Designing a minibinder against the sulfurtransferase GlpE

The surface this binder covers on GlpE, a thiosulfate sulfurtransferase from Thalassolituus, combines several loops with neighbouring helices that carry both nonpolar and polar side chains. A 91-residue minibinder lays two helices across it. Every structure and outcome here is computed, from an assessment of the predicted interface, and none is measured.

Target sequence: MSFECINIAEAKTLLEENEVRIADIRDAMSFNENHMKDAVNVNNENLPEFLQNTPRDTPLIVCCYHGNSSKQAAQFFAEQGYTRVFSLDGGFEMWKMAVPELCVR

Starting binder: MDELEEIINKIIDILEDIRGLVLDLKNFFEMREIIRRYIEENYDEDEAEEKLERLEERAKESIEEFEEQFYEEEQKLREYLSKLKDYLRRQ

The two are predicted to dock like this:
């Protein structure tokens, strides 16, 4: 099982065409300040619940600060059986600059 | 003034890139510990050991990539600081 890297444009298309789950792995303070619309802040406390409640065929975008650490999390999700896992290139920092209309504070 | 502004703006950009790498590195280690704990708590001893070994192996590869990126940013910063020093010497 493996993940794919996607850029902002590809992520926008995925969101427009599918019901997508977004896992934001940044710290809680950064998440609460600003995050992708409908994202879930995945952390140590809710990881088991997230895995239990997210169907394995759901397209899953994994988001970190700049797109480097999300690859590790994306690989983990792929190994848990998620069949459509994506790591967001550029992370939330690039997303908020390119698509501020799909961000919530 | 155009030359100075360009040099300064580039230095600021490089520093922002380095800050982003540091934040991602911090996040990488935090997420690795979360994943490690999940594996230890949710798999039999033999299966967990195998998964942890793969996690560590991939982590080494990721850390090497971080090191390469830090090296590249450091080299860029050295270059532009040198350009700034040269500019100031000409004034």
């Amino acid at each position: 099982m493996s993940f794919e890297c996607i850029n902002i444009a590809e992520a926008k298309t995925l969101l427009e065409e599918n019901e997508v789950r977004i896992a934001d792995i940044r710290d809680a303070m950064s998440f609460n300040e600003n995050h992708m619309k409908d994202a879930v802040n995945v952390n140590n406390e809710n990881l088991p619940e997230f895995l239990q409640n997210t169907p394995r065929d759901t397209p899953l975008i994994v988001c970190c600060y700049h797109g480097n650490s999300s690859k590790q999390a994306a690989q983990f999700f792929a190994e848990q059986g998620y069949t459509r896992v994506f790591s967001l290139d550029g992370g939330f920092e690039m997303w908020k600059m390119a698509v501020p209309e799909l961000c919530v504070r | 003034m155009d030359e100075l502004e360009e040099i300064i703006n580039k230095i600021i950009d490089i520093l922002e890139d380095i800050r982003g790498l540091v934040l991602d590195l911090k996040n990488f280690f935090e997420m690795r510990e979360i994943i490690r704990r999940y594996i230890e708590e949710n798999y039999d001893e033999d299966e967990a050991e195998e998964k942890l070994e793969r996690l560590e192996e991939r982590a080494k590869e990721s850390i090497e990539e971080f090191e390469e990126q830090f090296y590249e940013e450091e080299q860029k910063l050295r270059e532009y600081l040198s350009k700034l020093k040269d500019y100031l010497r000409r004034q």

On the binder's first helix, Leu23, Asp24 and Asn27 meet the target's stretch from Tyr65 to Ser69, while Met31, Ile35 and Tyr38 cover nonpolar target residues including Ile25, Leu47 and Phe76. The second helix reaches target Asn68, Gln75 and Glu79. Each mutant is built on, and compared with, the best binder so far, which I call the incumbent.

The first mutant changes Gly20 to Thr in the first helix, and computationally it binds more favorably than the starting design. Glycine only grazes target His66, whereas threonine hydrogen bonds to it and rests against both it and target Glu93. A small polar side chain probably fills unused space here, and replacing glycine may also steady the helix. Thr20 is carried forward.

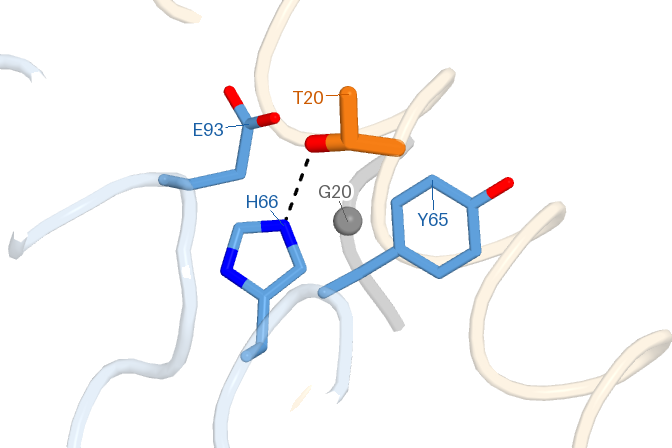
Gly20 to Thr beside target Tyr65, His66 and Glu93, with the old side chain in gray, the new one in orange and target residues in blue. Each close-up shows one of several predicted models, with close polar atoms joined by dashes; the description keeps to bonds found in a majority of the models.

With Met31 to Asn and Phe66 to His, the predicted hold is neither firmer nor looser than the incumbent's. Both positions keep their target neighbours and add hydrogen bonds, Asn31 to the backbone of Ile25 and the new histidine to Asn68. However, binder Asn27 and Gln69 lose bonds to target Ser69 and Asn68, so gains and losses may cancel. Neither substitution is kept.

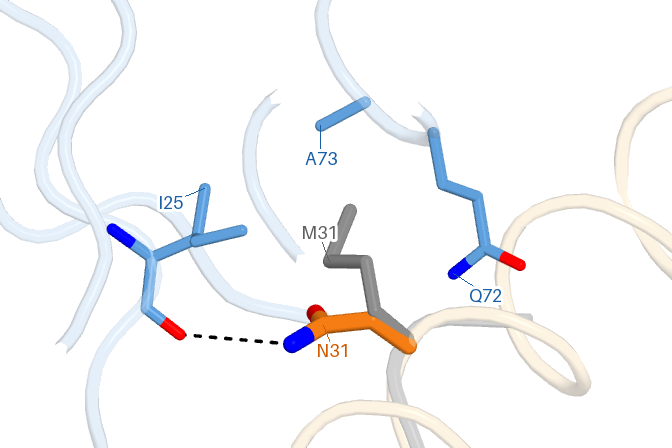
Met31 to Asn near target Ile25, Gln72 and Ala73.

Grafting Asp17 to Ile and Leu21 to Val onto the incumbent leaves its modelled grip essentially unchanged. Position 17 still only brushes target His66, and valine leans on that ring as leucine does. This part of the first helix seems tolerant, and the incumbent stays.

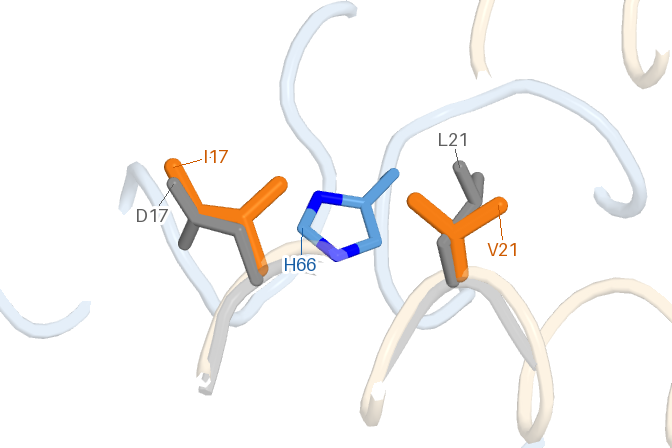
Leu21 to Val and Asp17 to Ile beside target His66.

For Arg32 to Lys, predicted affinity is similar to the incumbent's. Either long, positive side chain lies against target Gln72, which plausibly makes them interchangeable. Arg32 remains.

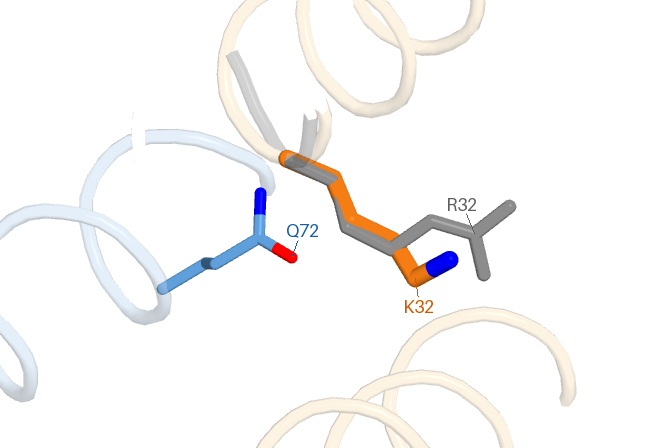
Arg32 to Lys beside target Gln72.

The binder carrying Arg32 to Tyr and Arg58 to Ala is computed to bind far less favorably than the incumbent. Tyr32 still touches target Gln72, but Ala58 gives up the arginine's contacts from the second helix to target Lys71, Gln72 and Gln75. Losing that reach is a likely cause, although the pair cannot be separated. Both are dropped.

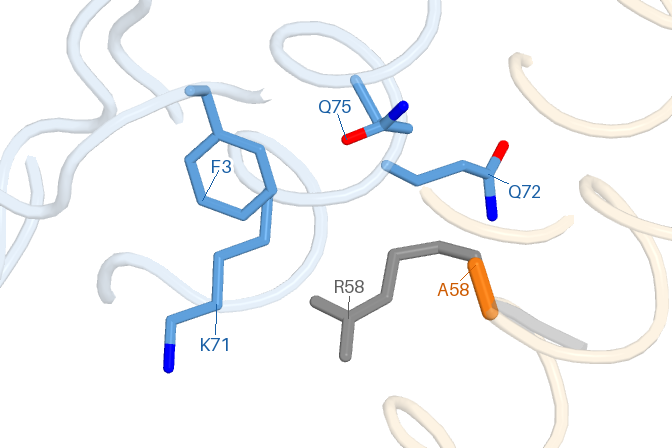
Arg58 to Ala with target Phe3, Lys71, Gln72 and Gln75.

Judged against the incumbent, the Arg37 to Glu mutant has about the same predicted hold. Both side chains merely skim target Asn44, so this first-helix position is probably too peripheral for a charge reversal to matter. Arg37 stays.

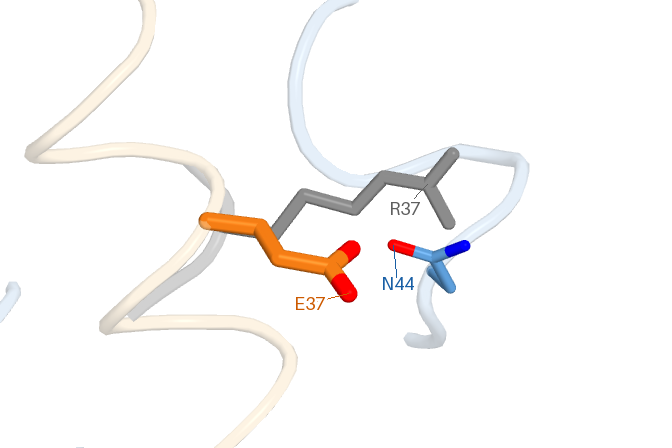
Arg37 to Glu beside target Asn44.

Putting Asp24 to Asn into the incumbent greatly loosens its modelled grip. Aspartate nestles against target Tyr65 and His66 and hydrogen bonds to Ser69. Asparagine retains only the His66 contact, and binder Thr20 loses its bond to that histidine too. Since the two side chains are nearly the same size, the site appears to favor a carboxylate, with its charge and its hydrogen bond accepting oxygens. Asp24 is retained.

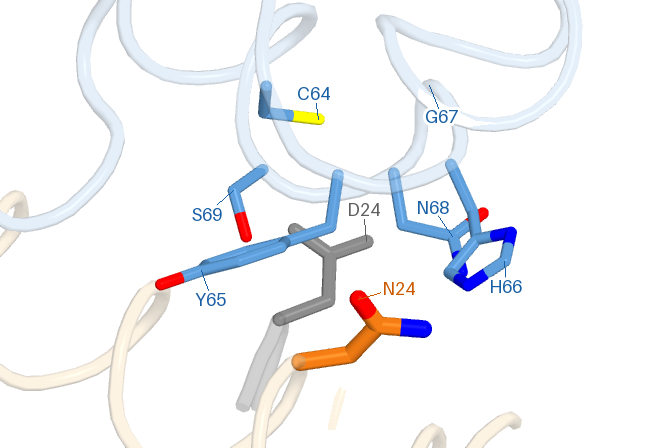
Asp24 to Asn against the target segment from Cys64 to Ser69.

With Asn27 to Trp, expected affinity is lower than the incumbent's. Asparagine hydrogen bonds to the target's Ile25 backbone and Ser69, while tryptophan makes neither bond and lies against target Asp27 and Tyr65. The indole may be too bulky to settle here, and it is not kept.

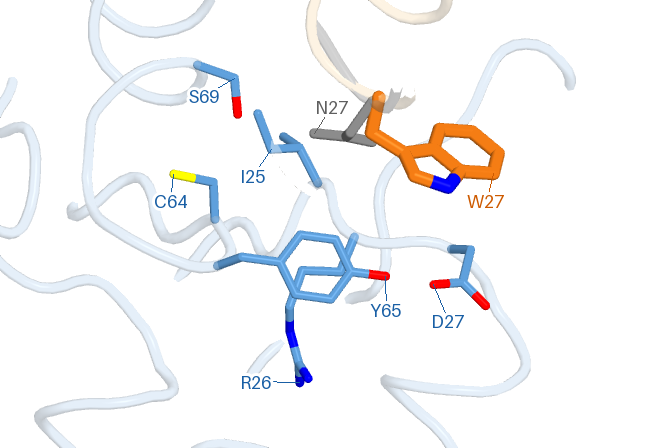
Asn27 to Trp among target Ile25, Asp27, Tyr65 and Ser69.

Computationally, the binder carrying Leu23 to Trp and Phe28 to Gln compares very unfavorably with the incumbent. Trp23 keeps the leucine's contact with target Tyr65 and adds hydrogen bonds to it and to target Asp27. Gln28 still meets target Ser69 but loses the phenylalanine's packing and backbone hydrogen bond with Gln72. New hydrogen bonds evidently guarantee little, though either substitution could be responsible. Both are discarded.

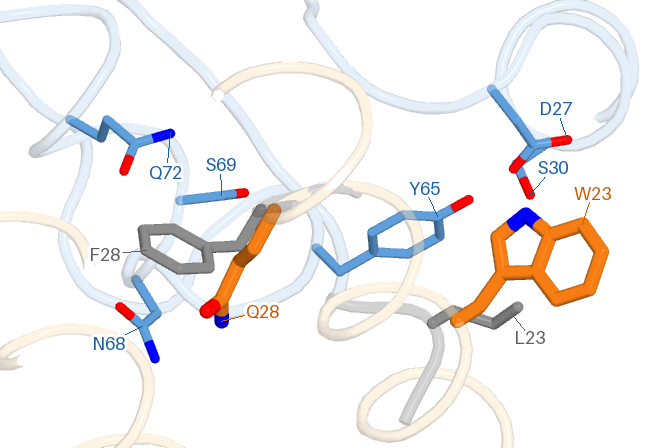
Phe28 to Gln and Leu23 to Trp with target Asp27, Tyr65, Ser69 and Gln72.

The mutant combining Asp24 to Ala and Asn27 to Asp has a far looser predicted hold than the incumbent. No reliable binding arrangement emerges, so there are no new contacts to read. Both original residues hydrogen bond to target Ser69, and I suspect that a carboxylate moved one turn along the helix cannot replace the one at position 24. The incumbent stands.

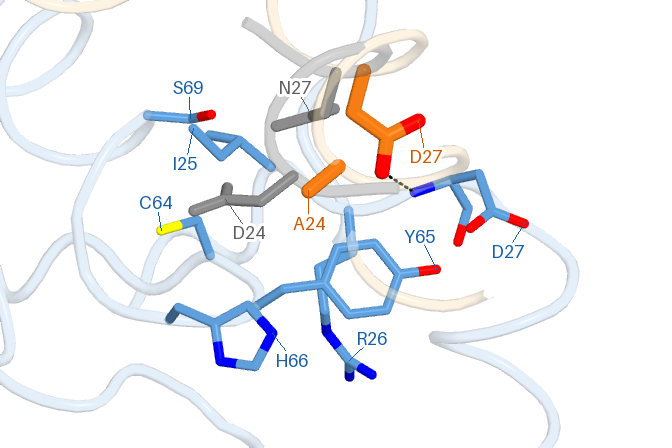
Asn27 to Asp and Asp24 to Ala with target Ile25, Tyr65, His66 and Ser69.

Grafting Asn27 to Ala and Lys51 to Arg onto the incumbent improves its predicted grip. Alanine forfeits the hydrogen bonds to target Ile25 and Ser69 but stays against Tyr65, and binder Asp24, Met31 and Ile34 gain contacts with target Cys64, Ala73 and Asn43, respectively. On the second helix, Arg51 only grazes target Glu79 and Gln80, much as lysine grazes Glu79. A small, helix-favoring alanine may let the first helix seat better, but neither substitution is tested alone. Both are carried forward.

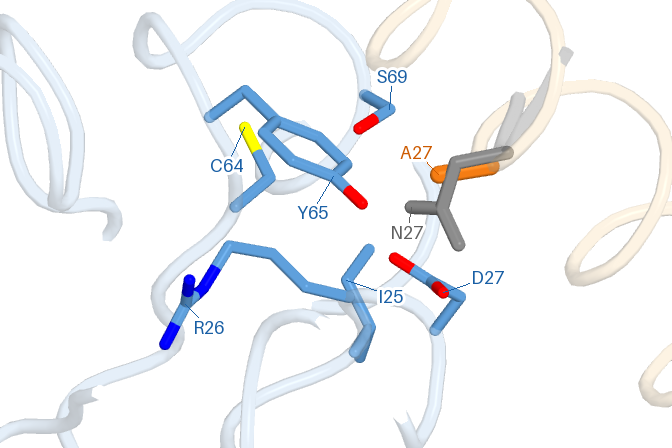
Asn27 to Ala among target Ile25, Cys64, Tyr65 and Ser69.

For Leu23 to Ile, predicted affinity is much lower than the new incumbent's. Both isomers touch target Tyr65, but binder Thr20 loses its hydrogen bond to target His66 and its contact with Glu93. Branching nearer the backbone may shift this end of the helix, suggesting that shape matters as well as hydrophobicity. Leu23 stays.

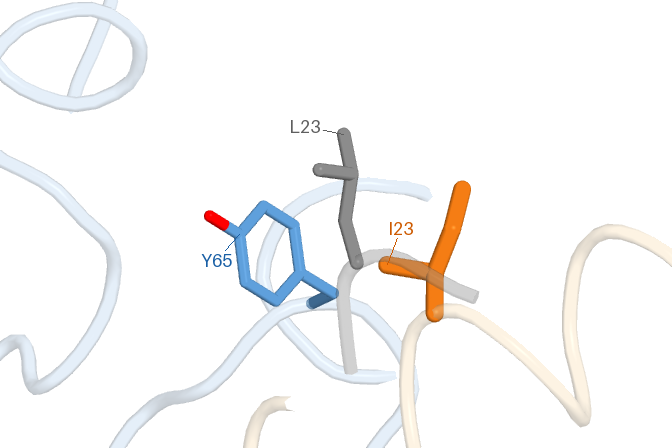
Leu23 to Ile beside target Tyr65.

The binder with Met31 to His and Arg58 to Leu is modelled to bind less favorably than the incumbent. His31 hydrogen bonds to the target's Ile25 backbone but lacks methionine's contact with Ala73. Leu58 keeps the arginine's contact with target Gln75 and adds Gln72. Meanwhile binder Asp24, Phe28 and Ile34 each lose some packing, so poorer seating of the first helix may outweigh the new bonds. The cause cannot be pinned on either substitution, and neither is kept.

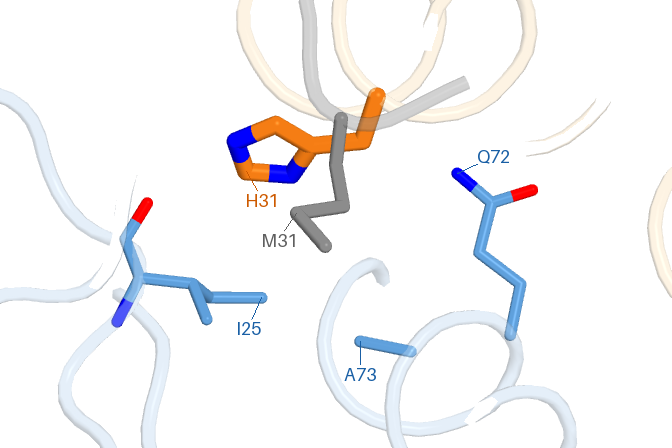
Met31 to His near target Ile25, Gln72 and Ala73.

Judged against the incumbent, the Tyr38 to Phe mutant's computed hold is neither firmer nor looser. The ring stays on target Leu51 and Phe76 and exchanges Leu47 for Gln80, which suggests that the hydroxyl contributes little. Tyr38 remains.

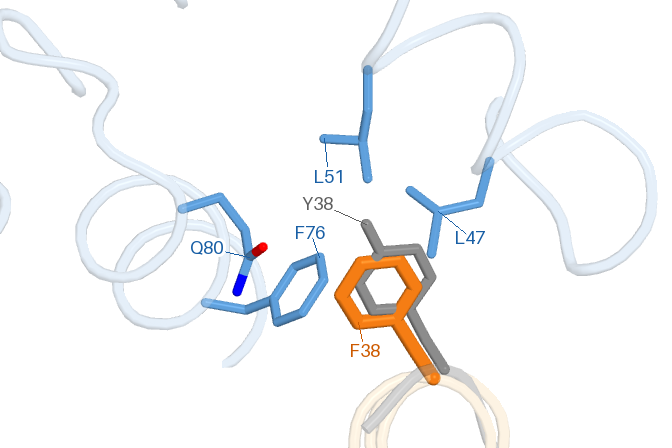
Tyr38 to Phe among target Leu47, Leu51, Phe76 and Gln80.

Adding Asp24 to Asn and Glu65 to Leu to the incumbent sharply loosens its predicted grip. Asn24 holds on to target Tyr65 and Ser69 but loses Cys64, His66 and the bond to the Asn68 backbone. On the second helix, Leu65 trades a salt bridge with target Lys71 for contact with Asn68. Asn24 alone is very costly in the earlier mutant and could account for this result, leaving the salt bridge's value uncertain. Both are dropped.

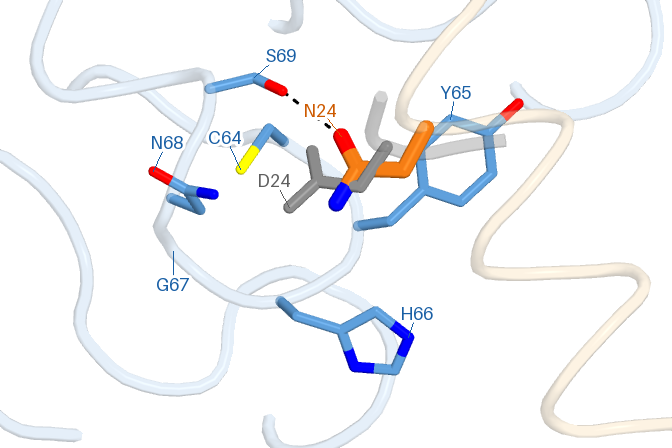
Asp24 to Asn with target Cys64, Tyr65, His66, Asn68 and Ser69.

With Leu23 to Glu, expected affinity falls below the incumbent's. Glutamate still reaches target Tyr65, but it brings a negative charge close to target Asp27. Repulsion probably adds to the loss of leucine's nonpolar fit, and Leu23 is retained.

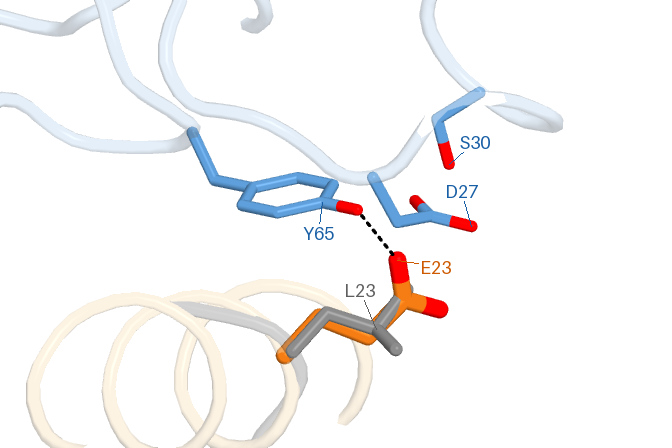
Leu23 to Glu near target Asp27, Ser30 and Tyr65.

Computationally, the binder carrying Leu55 to Met binds comparably to the incumbent. From the second helix, methionine keeps the contact with target Gln72 and extends to Phe76. The contacts do not explain why that brings no gain, and Leu55 stays.

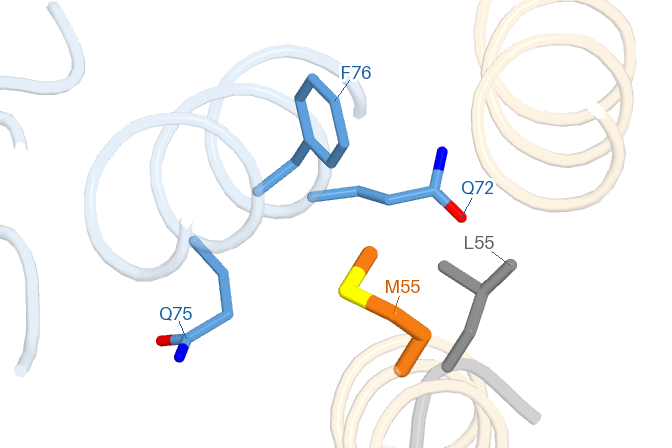
Leu55 to Met with target Gln72, Gln75 and Phe76.

The best design overall carries Gly20 to Thr, Asn27 to Ala and Lys51 to Arg. It is predicted to bind far better than the start, with a confidently modelled interface.

Final binder: MDELEEIINKIIDILEDIRTLVLDLKAFFEMREIIRRYIEENYDEDEAEERLERLEERAKESIEEFEEQFYEEEQKLREYLSKLKDYLRRQ

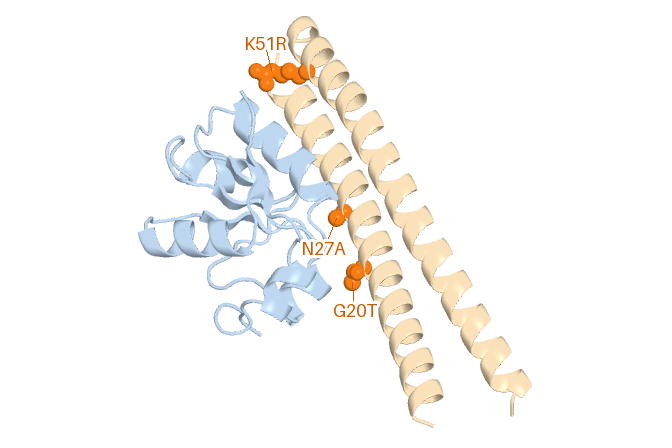
The final complex, with the target in pale blue, the binder in pale orange and the side chains that differ from the start as orange spheres.

Above all, the predictions favor a close fit between the binder's first helix and the target's Cys64 to Ser69 segment. That means threonine at 20 to bond with target His66, leucine at 23 against target Tyr65, and aspartate at 24 to bond with target Asn68 and Ser69. A small residue appears to suit 27, although alanine's gain is seen only alongside Arg51. Further along, the favored binder keeps nonpolar Phe28, Met31 and Ile35, an aromatic ring at 38 over target Leu51 and Phe76, and a long Arg58 beside target Gln75. The evidence for 28, 31 and 58 comes only from paired substitutions, and 35 is untested.

The predictions disfavor removing the carboxylate at 24, placing isoleucine or an acid at 23, and putting a bulky ring at 27. They tolerate conservative changes at 21, 32, 38 and 55 and larger ones at 17 and 37, without rewarding them. On this surface, preserving the fit of the first helix seems to count for more than adding hydrogen bonds wherever they can be made.